Side-chain swaps in a nanobody against a Piscirickettsia salmonis HTH-type transcriptional regulator

The starting design is a 116-residue nanobody (VHH), modelled with its three CDR loops and part of its framework against an HTH-type transcriptional regulator from Piscirickettsia salmonis. The target chain shown may be one domain of that protein. All structures and binding changes here come from computed predictions of each complex, and none is measured.

Target: MNVENTGIVTELMNNTLQKLLPKIPTSKSDITGHLSKNLKQLMLQADVDSSELSQHTNLTISTINRLRSGSSSVNPTVTTLIPIANYFGVSIESLI

Starting design: EVQLVESGGGLVQAGGSLRLSCAASGSTSRIRTMGWYRQAPGKQRVVVASILGKSMASYSNSVKGRFTISRDNAKNTVYLQMNSLKPEDTAVYYCWLVKKTLVEYWGQGTQVTVSS

Co-folded model of the target and the binder:
Amino acid sequence: MNVENTGIVTELMNNTLQKLLPKIPTSKSDITGHLSKNLKQLMLQADVDSSELSQHTNLTISTINRLRSGSSSVNPTVTTLIPIANYFGVSIESLI
Amino acid sequence: EVQLVESGGGLVQAGGSLRLSCAASGSTSRIRTMGWYRQAPGKQRVVVASILGKSMASYSNSVKGRFTISRDNAKNTVYLQMNSLKPEDTAVYYCWLVKKTLVEYWGQGTQVTVSS
């Protein structure tokens, strides 16, 4: 099927998340908090646990669990956020 | 190994309504997202609406407020209630789903024609 239509689905999901969530965070603690909340919601709605997400993102289960926790010791990077965003069909901006 | 069967298309006057249905059969476990695309004559196929999980619905701007997507996960069926139809909604509507593994499946399409 048409790969270009997959990008349009990504835009739709991002628009929905943007309406339901605060604007882009301005601090690290806001980023980790928003990421934790958004990741939990996406995983709950998709019925995907950390083991399944690990398989499809190549992130460790430990990394995923730390992101879900929102711990201040988490330092999400582009290499962490891109696979998550791609799996759920959302932008990095909408995750944070 | 997933088959998608659309129904509910047809000819309707502008301002009218139609309800599309799409049932998934076969290996229907692990469905992440179900939705609808449409393709007007001479145009690319574009997304209309999608629903992730049970209730996380998203709509294109051109249909927001007029169309409602819903999903019955027990029946592996997705619905598109289309109200206030316009001639520009004329297209072949395709049912679509994505599994948790990101594998995609497409229906054969159902024609919706909105006359002025």
């Amino acid at each position: 099927m048409n790969v270009e239509n997959t990008g349009i689905v990504t835009e739709l999901m991002n628009n929905t998340l943007q309406k339901l969530l605060p604007k882009i965070p301005t601090s690290k603690s806001d980023i980790t908090g928003h990421l934790s909340k958004n990741l939990k919601q996406l995983m709950l709605q998709a019925d995907v646990d950390s083991s399944e997400l690990s398989q499809h993102t190549n992130l460790t289960i430990s990394t995923i669990n730390r992101l879900r926790s929102g711990s201040s010791s988490v330092n999400p990077t582009v290499t962490t956020l891109i696979p998550i965003a791609n799996y759920f069909g959302v932008s990095i901006e909408s995750l944070i | 190994e997933v088959q998608l069967v659309e129904s509910g298309g047809g000819l309707v006057q502008a301002g009218g309504s139609l309800r599309l249905s799409c049932a998934a059969s076969g290996s229907t476990s692990r469905i992440r997202t179900m939705g609808w695309y449409r393709q007007a004559p001479g145009k690319q196929r574009v997304v209309v609406a999608s629903i992730l999980g049970k209730s996380m619905a998203s709509y294109s701007n051109s249909v927001k407020g007029r169309f409602t997507i819903s999903r019955d996960n027990a029946k592996n069926t997705v619905y598109l209630q289309m109200n206030s139809l316009k001639p520009e909604d004329t297209a072949v509507y395709y049912c679509w789903l994505v599994k948790k593994t990101l594998v995609e499946y497409w229906g054969q399409g159902t024609q919706v024609t909105v006359s002025s």

Residues are numbered sequentially along each chain, not by an antibody scheme. In CDR1, R30 forms a salt bridge with target E52, and R32 lies against A46 and F88. CDR2 covers target M13, L17, L42 and Q45 and hydrogen-bonds to T16. CDR3 reaches target D47, V48, H56 and Y87, while the framework rests on the target's N-terminal stretch. Every swap is in the binder, and each mutant is compared with the parent, the best design up to that point.

1. The mutant is R32L+M56N+L102M. R32 in CDR1 contacts target A46 and F88 and hydrogen-bonds to the Y87 backbone, M56 in CDR2 touches M13, L17, L42 and Q45, and L102 in CDR3 rests on Y87. The mutant is predicted to engage the target more tightly than the starting design, and it becomes the parent. L32 and M102 both lie against target Y87, and N56 touches and hydrogen-bonds to Q45. The pose shifts: binder L52 trades Q45 for F88, K100 reaches E52, and A57 and S58 lose their hydrogen bonds to T16. Nonpolar cover for a tyrosine ring and an amide partner for a glutamine may both help, but no single swap can be credited.

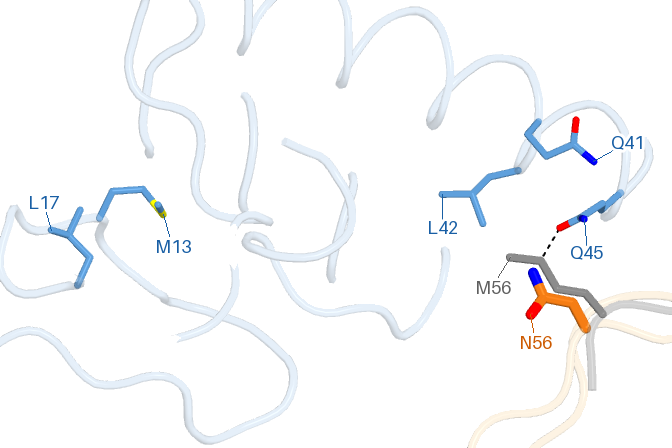
M56N beside target M13, L17, L42 and Q45, with the old side chain gray, the new one orange and target residues blue. Dashes in these pictures mark polar contacts in a single prediction; the text follows the consensus of the predictions, so the two can differ.

2. In R30H+T101N+M102N, the outgoing R30 pairs with target E52, T101 in CDR3 touches H56, and M102 touches Y87. The set is a large downgrade to predicted binding and is dropped. The mutant has no reliable placement on the target. Histidine is shorter than arginine and mostly uncharged, and the asparagines offer little nonpolar surface, so any of these contacts may suffer.

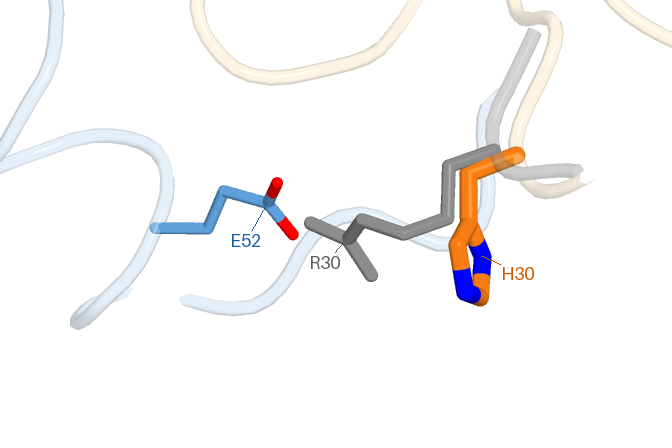
R30H near target E52.

3. G53H adds an imidazole ring in CDR2, where the glycine only grazes target Q45. The computed verdict on binding is strongly unfavorable, and the parent stays. The complex no longer settles into a trustworthy arrangement. This loop may lack room for the ring, or may rely on the backbone freedom of glycine.

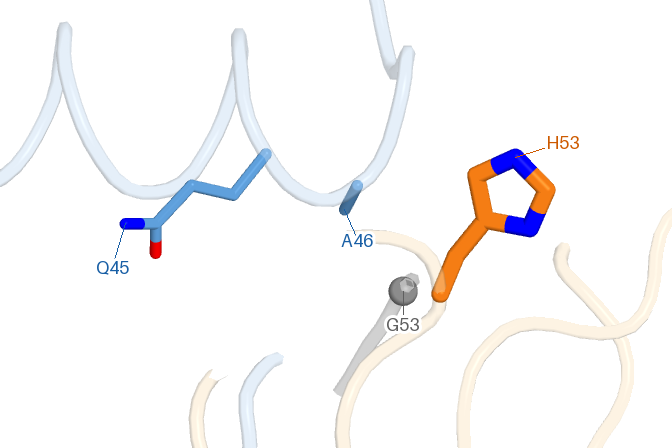
G53H with target Q45 and A46.

4. R30K+L32I+G53R alters the salt-bridge partner of target E52, the leucine against Y87 and the glycine near Q45. Predicted binding worsens sharply, and the swaps are discarded. How the mutant docks is uncertain. Lysine keeps the charge and isoleucine the nonpolar character, but their reach and shape differ, and the bulky R53 could also be responsible.

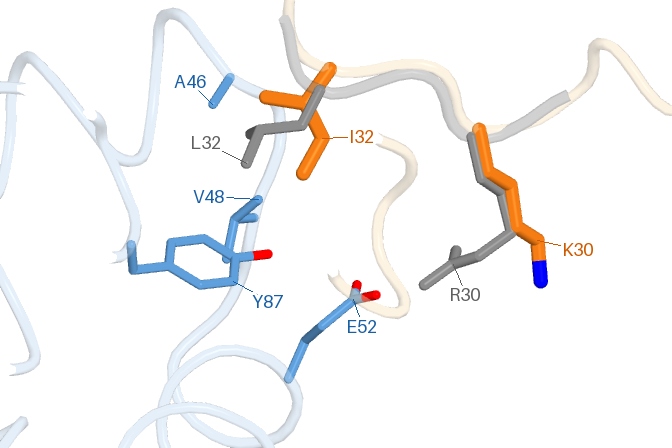
L32I and R30K among target A46, V48, E52 and Y87.

5. L52I+G53L+N56T lies wholly in CDR2, where L52 contacts target A46 and F88, G53 skims Q45, and N56 touches and hydrogen-bonds to Q45. This binder is expected to hold the target far less tightly than the parent, which is kept. I52 touches Q45, A46 and F88, L53 touches A46, and T56 keeps the hydrogen bond, though not the packing. Binder K100 adds a hydrogen bond to the A46 backbone, and M102 reaches H56. These contacts do not explain the drop.

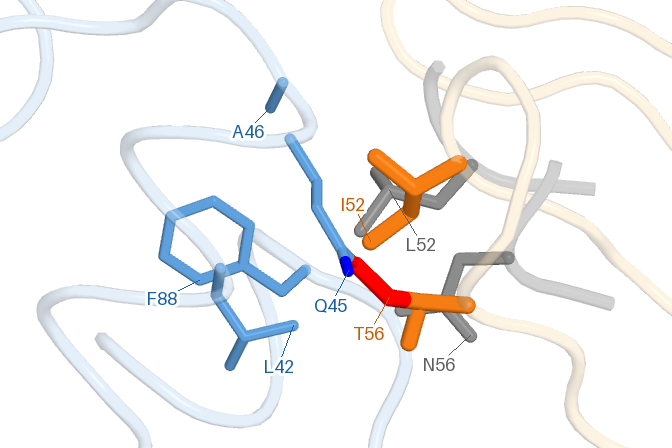
L52I and N56T with target L42, Q45, A46 and F88.

6. R30Y+L32T+T101N replaces the binder residues that meet target E52, Y87 and H56, respectively. The combination counts as a major downgrade in modelled binding and is set aside. No dependable binding mode emerges. Tyrosine cannot form the salt bridge, and threonine is smaller and more polar than leucine, either of which could matter.

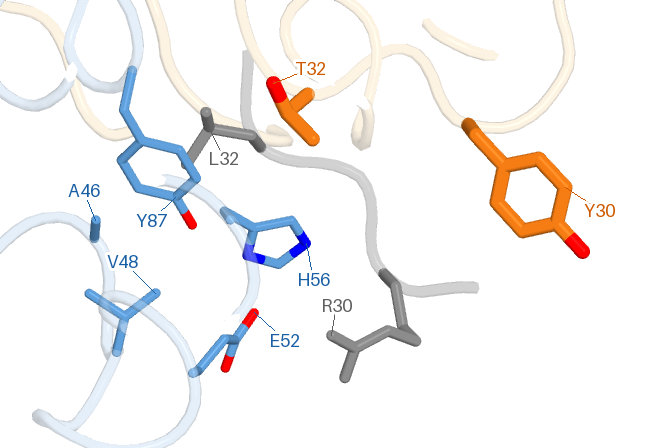
L32T and R30Y near target A46, V48, E52, H56 and Y87.

7. In L32V+L52V+K100N, the outgoing leucines touch target Y87 (L32) and A46 and F88 (L52). K100 in CDR3 forms a salt bridge with D47, makes hydrogen bonds involving the backbone at D47 and Y87, and lies along V48 and E52. The predicted verdict is heavily unfavorable, so the parent stands. The mutant's position on the target is unresolved. All three side chains shorten and the charge facing D47 disappears, which probably loosens the fit.

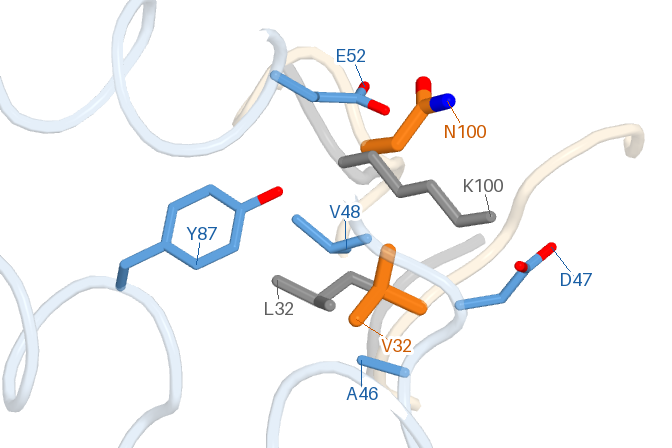
K100N and L32V with target A46, D47, V48, E52 and Y87.

8. R30H+N56T+K100R changes the residues paired with target E52, Q45 and D47. Computed binding falls steeply, and nothing is carried forward. The prediction gives no firm geometry. Arginine preserves the charge at position 100, but its broad tip may fit poorly, and R30H may again cost the salt bridge to E52.

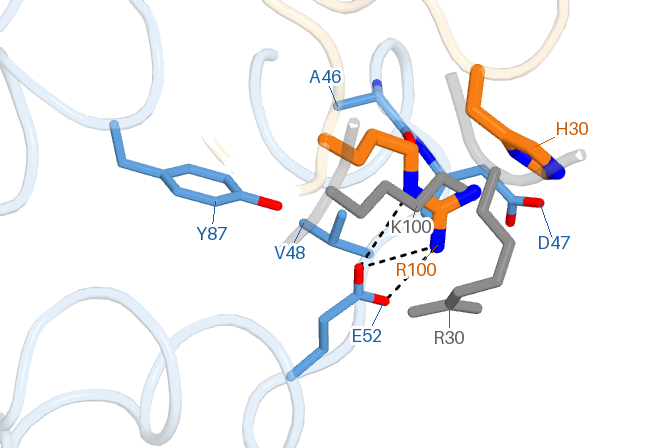
K100R and R30H with target A46, D47, V48, E52 and Y87.

9. T33R+N56F+T101P changes T33 in CDR1, which has no stable target contact, along with N56 at target Q45 and T101 at H56. The mutant is predicted to engage far more weakly than the parent and is dropped. Its docking is ill-defined. Phenylalanine cannot replace the side-chain hydrogen bond to Q45, and proline may distort CDR3, while the effect of R33 cannot be separated from theirs.

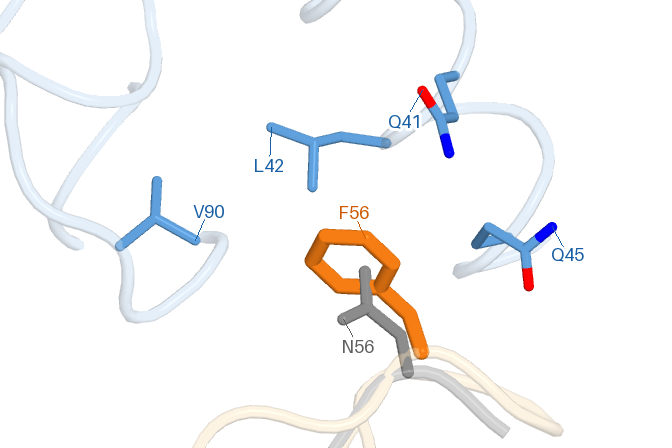
N56F beside target Q41, L42, Q45 and V90.

10. T33R+K54P+S58V involves little of the existing interface: K54 in CDR2 only brushes target Q45, and neither T33 nor S58 has a lasting contact. The set is an upgrade to predicted binding and becomes the parent. R33 hydrogen-bonds to the backbone of target N86 and Y87 and lies against F88 and G89. P54 still brushes Q45, V58 lightly meets G89 and V90, and K100 gains a hydrogen bond to the A46 backbone. Arginine plausibly suits the exposed carbonyls at the end of this target helix, and proline may stiffen CDR2, though the three contributions are not isolated.

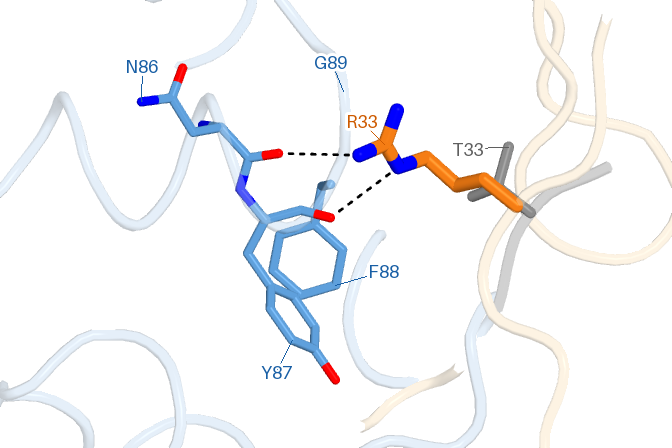
T33R with target N86, Y87, F88 and G89.

11. R33L+N56D+T101F replaces the arginine at the target N86 and Y87 backbone, the asparagine at Q45 and the threonine at H56. For modelled binding the verdict is very unfavorable, and the parent is retained. No credible complex is obtained. Leucine has no side-chain hydrogen-bond donor, aspartate brings negative charge toward an already acidic site, and phenylalanine adds bulk, so several causes are possible.

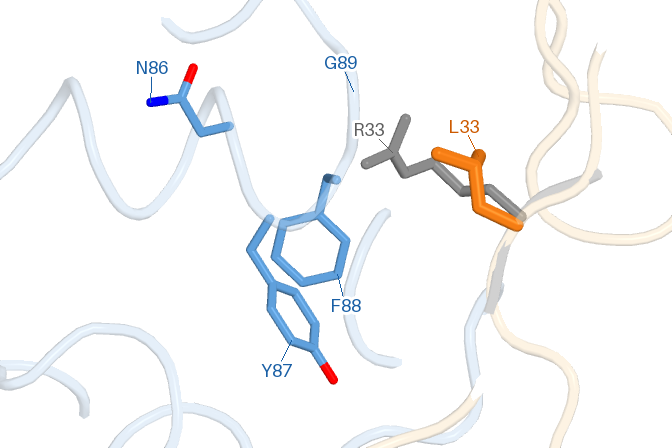
R33L with target N86, Y87, F88 and G89.

12. R33H changes only the arginine that bonds to the target N86 and Y87 backbone and contacts F88 and G89. Predicted binding worsens greatly, and R33 stays. The mutant cannot be placed with confidence. This single swap shows that position 33 matters in the current parent, probably because histidine lacks the reach and charge of arginine.

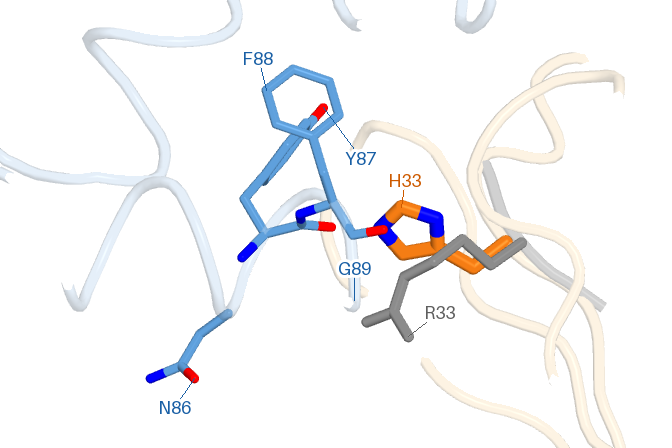
R33H with target N86, Y87, F88 and G89.

13. R30K+L32F+T101I substitutes the residues facing target E52, Y87 and H56. The binder is expected to engage much less tightly than the parent, so the set is discarded. Its orientation is left in doubt. The larger side chains at 32 and 101 may crowd the interface, or lysine may pair less well with E52.

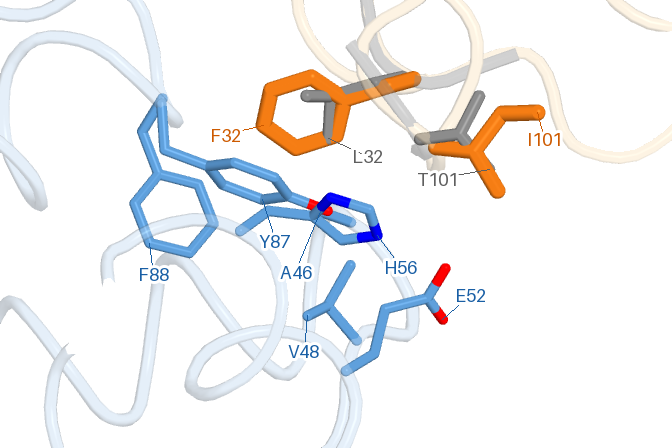
L32F and T101I among target A46, V48, E52, H56, Y87 and F88.

14. In R30G+L52Q+T101H, R30 pairs with target E52, L52 now contacts L42, A46 and F88, and T101 touches H56. The swaps amount to a severe downgrade in computed binding and are not kept. No convincing fit appears. Removing the salt bridge and placing a polar amide on a nonpolar patch are both plausible costs.

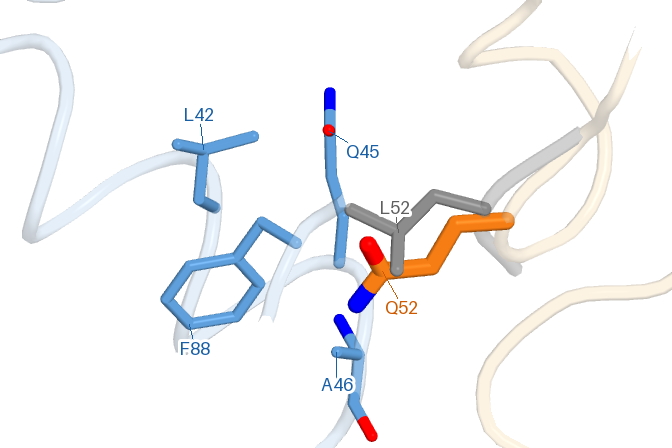
L52Q facing target L42, Q45, A46 and F88.

15. G53H is made on the current parent, whose glycine again has only a glancing contact with target Q45. The predicted verdict on binding is favorable, and the mutant becomes the parent. H53 rests against Q45 and binder S55 gains a hydrogen bond to it, while N56 loses its packing there but keeps its hydrogen bond. The same swap fared far worse in mutant 3, and the two backgrounds differ only by T33R+K54P+S58V. Those swaps may anchor the binder or shape CDR2 so that the ring fits.

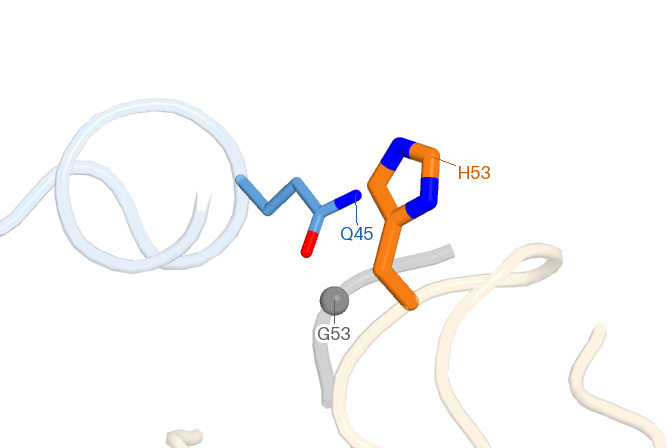
G53H beside target Q45.

16. M102Y puts an aromatic side chain in place of the CDR3 methionine that lies against target Y87. Modelled binding worsens substantially, and M102 is retained. Y102 still contacts Y87 and adds a hydrogen bond to the N86 backbone, but binder K100 loses its contact with E52. The rigid ring may displace CDR3, although the contacts hardly account for so large a drop.

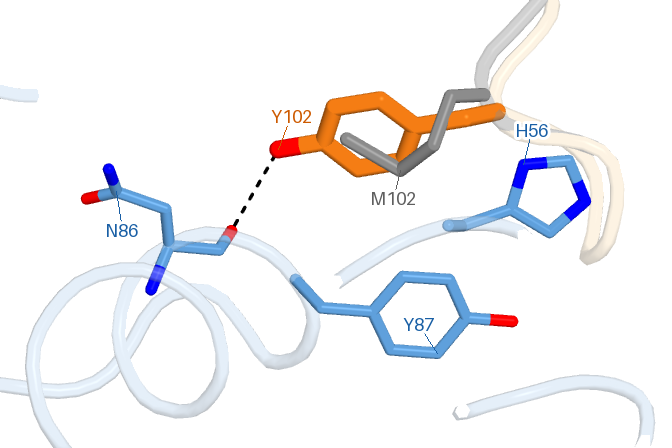
M102Y with target H56, N86 and Y87.

The best design is mutant 15, which carries R32L+T33R+G53H+K54P+M56N+S58V+L102M. Its interface is modelled with confidence, and its predicted binding is far better than that of the starting design.

Final design: EVQLVESGGGLVQAGGSLRLSCAASGSTSRILRMGWYRQAPGKQRVVVASILHPSNAVYSNSVKGRFTISRDNAKNTVYLQMNSLKPEDTAVYYCWLVKKTMVEYWGQGTQVTVSS

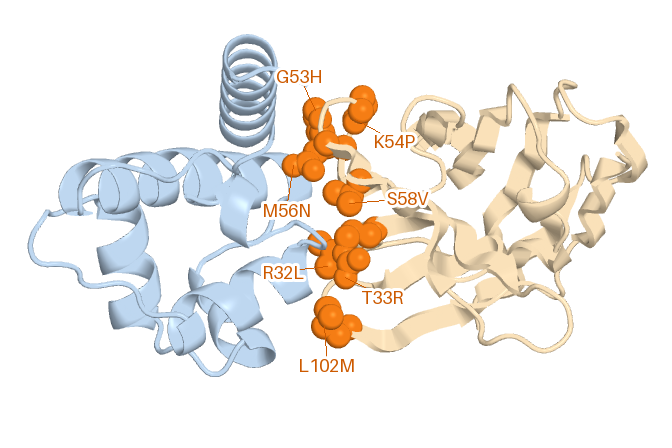
The whole final complex, with the target pale blue, the binder pale orange and the side chains that differ from the start as orange spheres.

The predictions favor a binder that covers two neighboring helix ends, around target Q45 to V48 and N86 to V90, and extends to E52 and H56. Positive side chains suit the acidic residues and exposed backbone: binder R30 at E52, K100 at D47, and R33 at N86 and Y87. Medium-sized nonpolar side chains suit the hydrophobic surface, with L32 and M102 on Y87, L52 on A46 and F88, and V58 on V90. Target Q45 takes the neutral polar S55 and N56, and also H53 once T33R+K54P+S58V is present. The small T101 sits at H56.

The clearest things to avoid, each shown by a single swap, are histidine at 33, tyrosine at 102, and histidine at 53 without its supporting background. The predictions also favor leaving R30, L32, L52, N56, K100 and T101 in place, even over similar side chains, although these were replaced only in combination and their individual importance remains uncertain.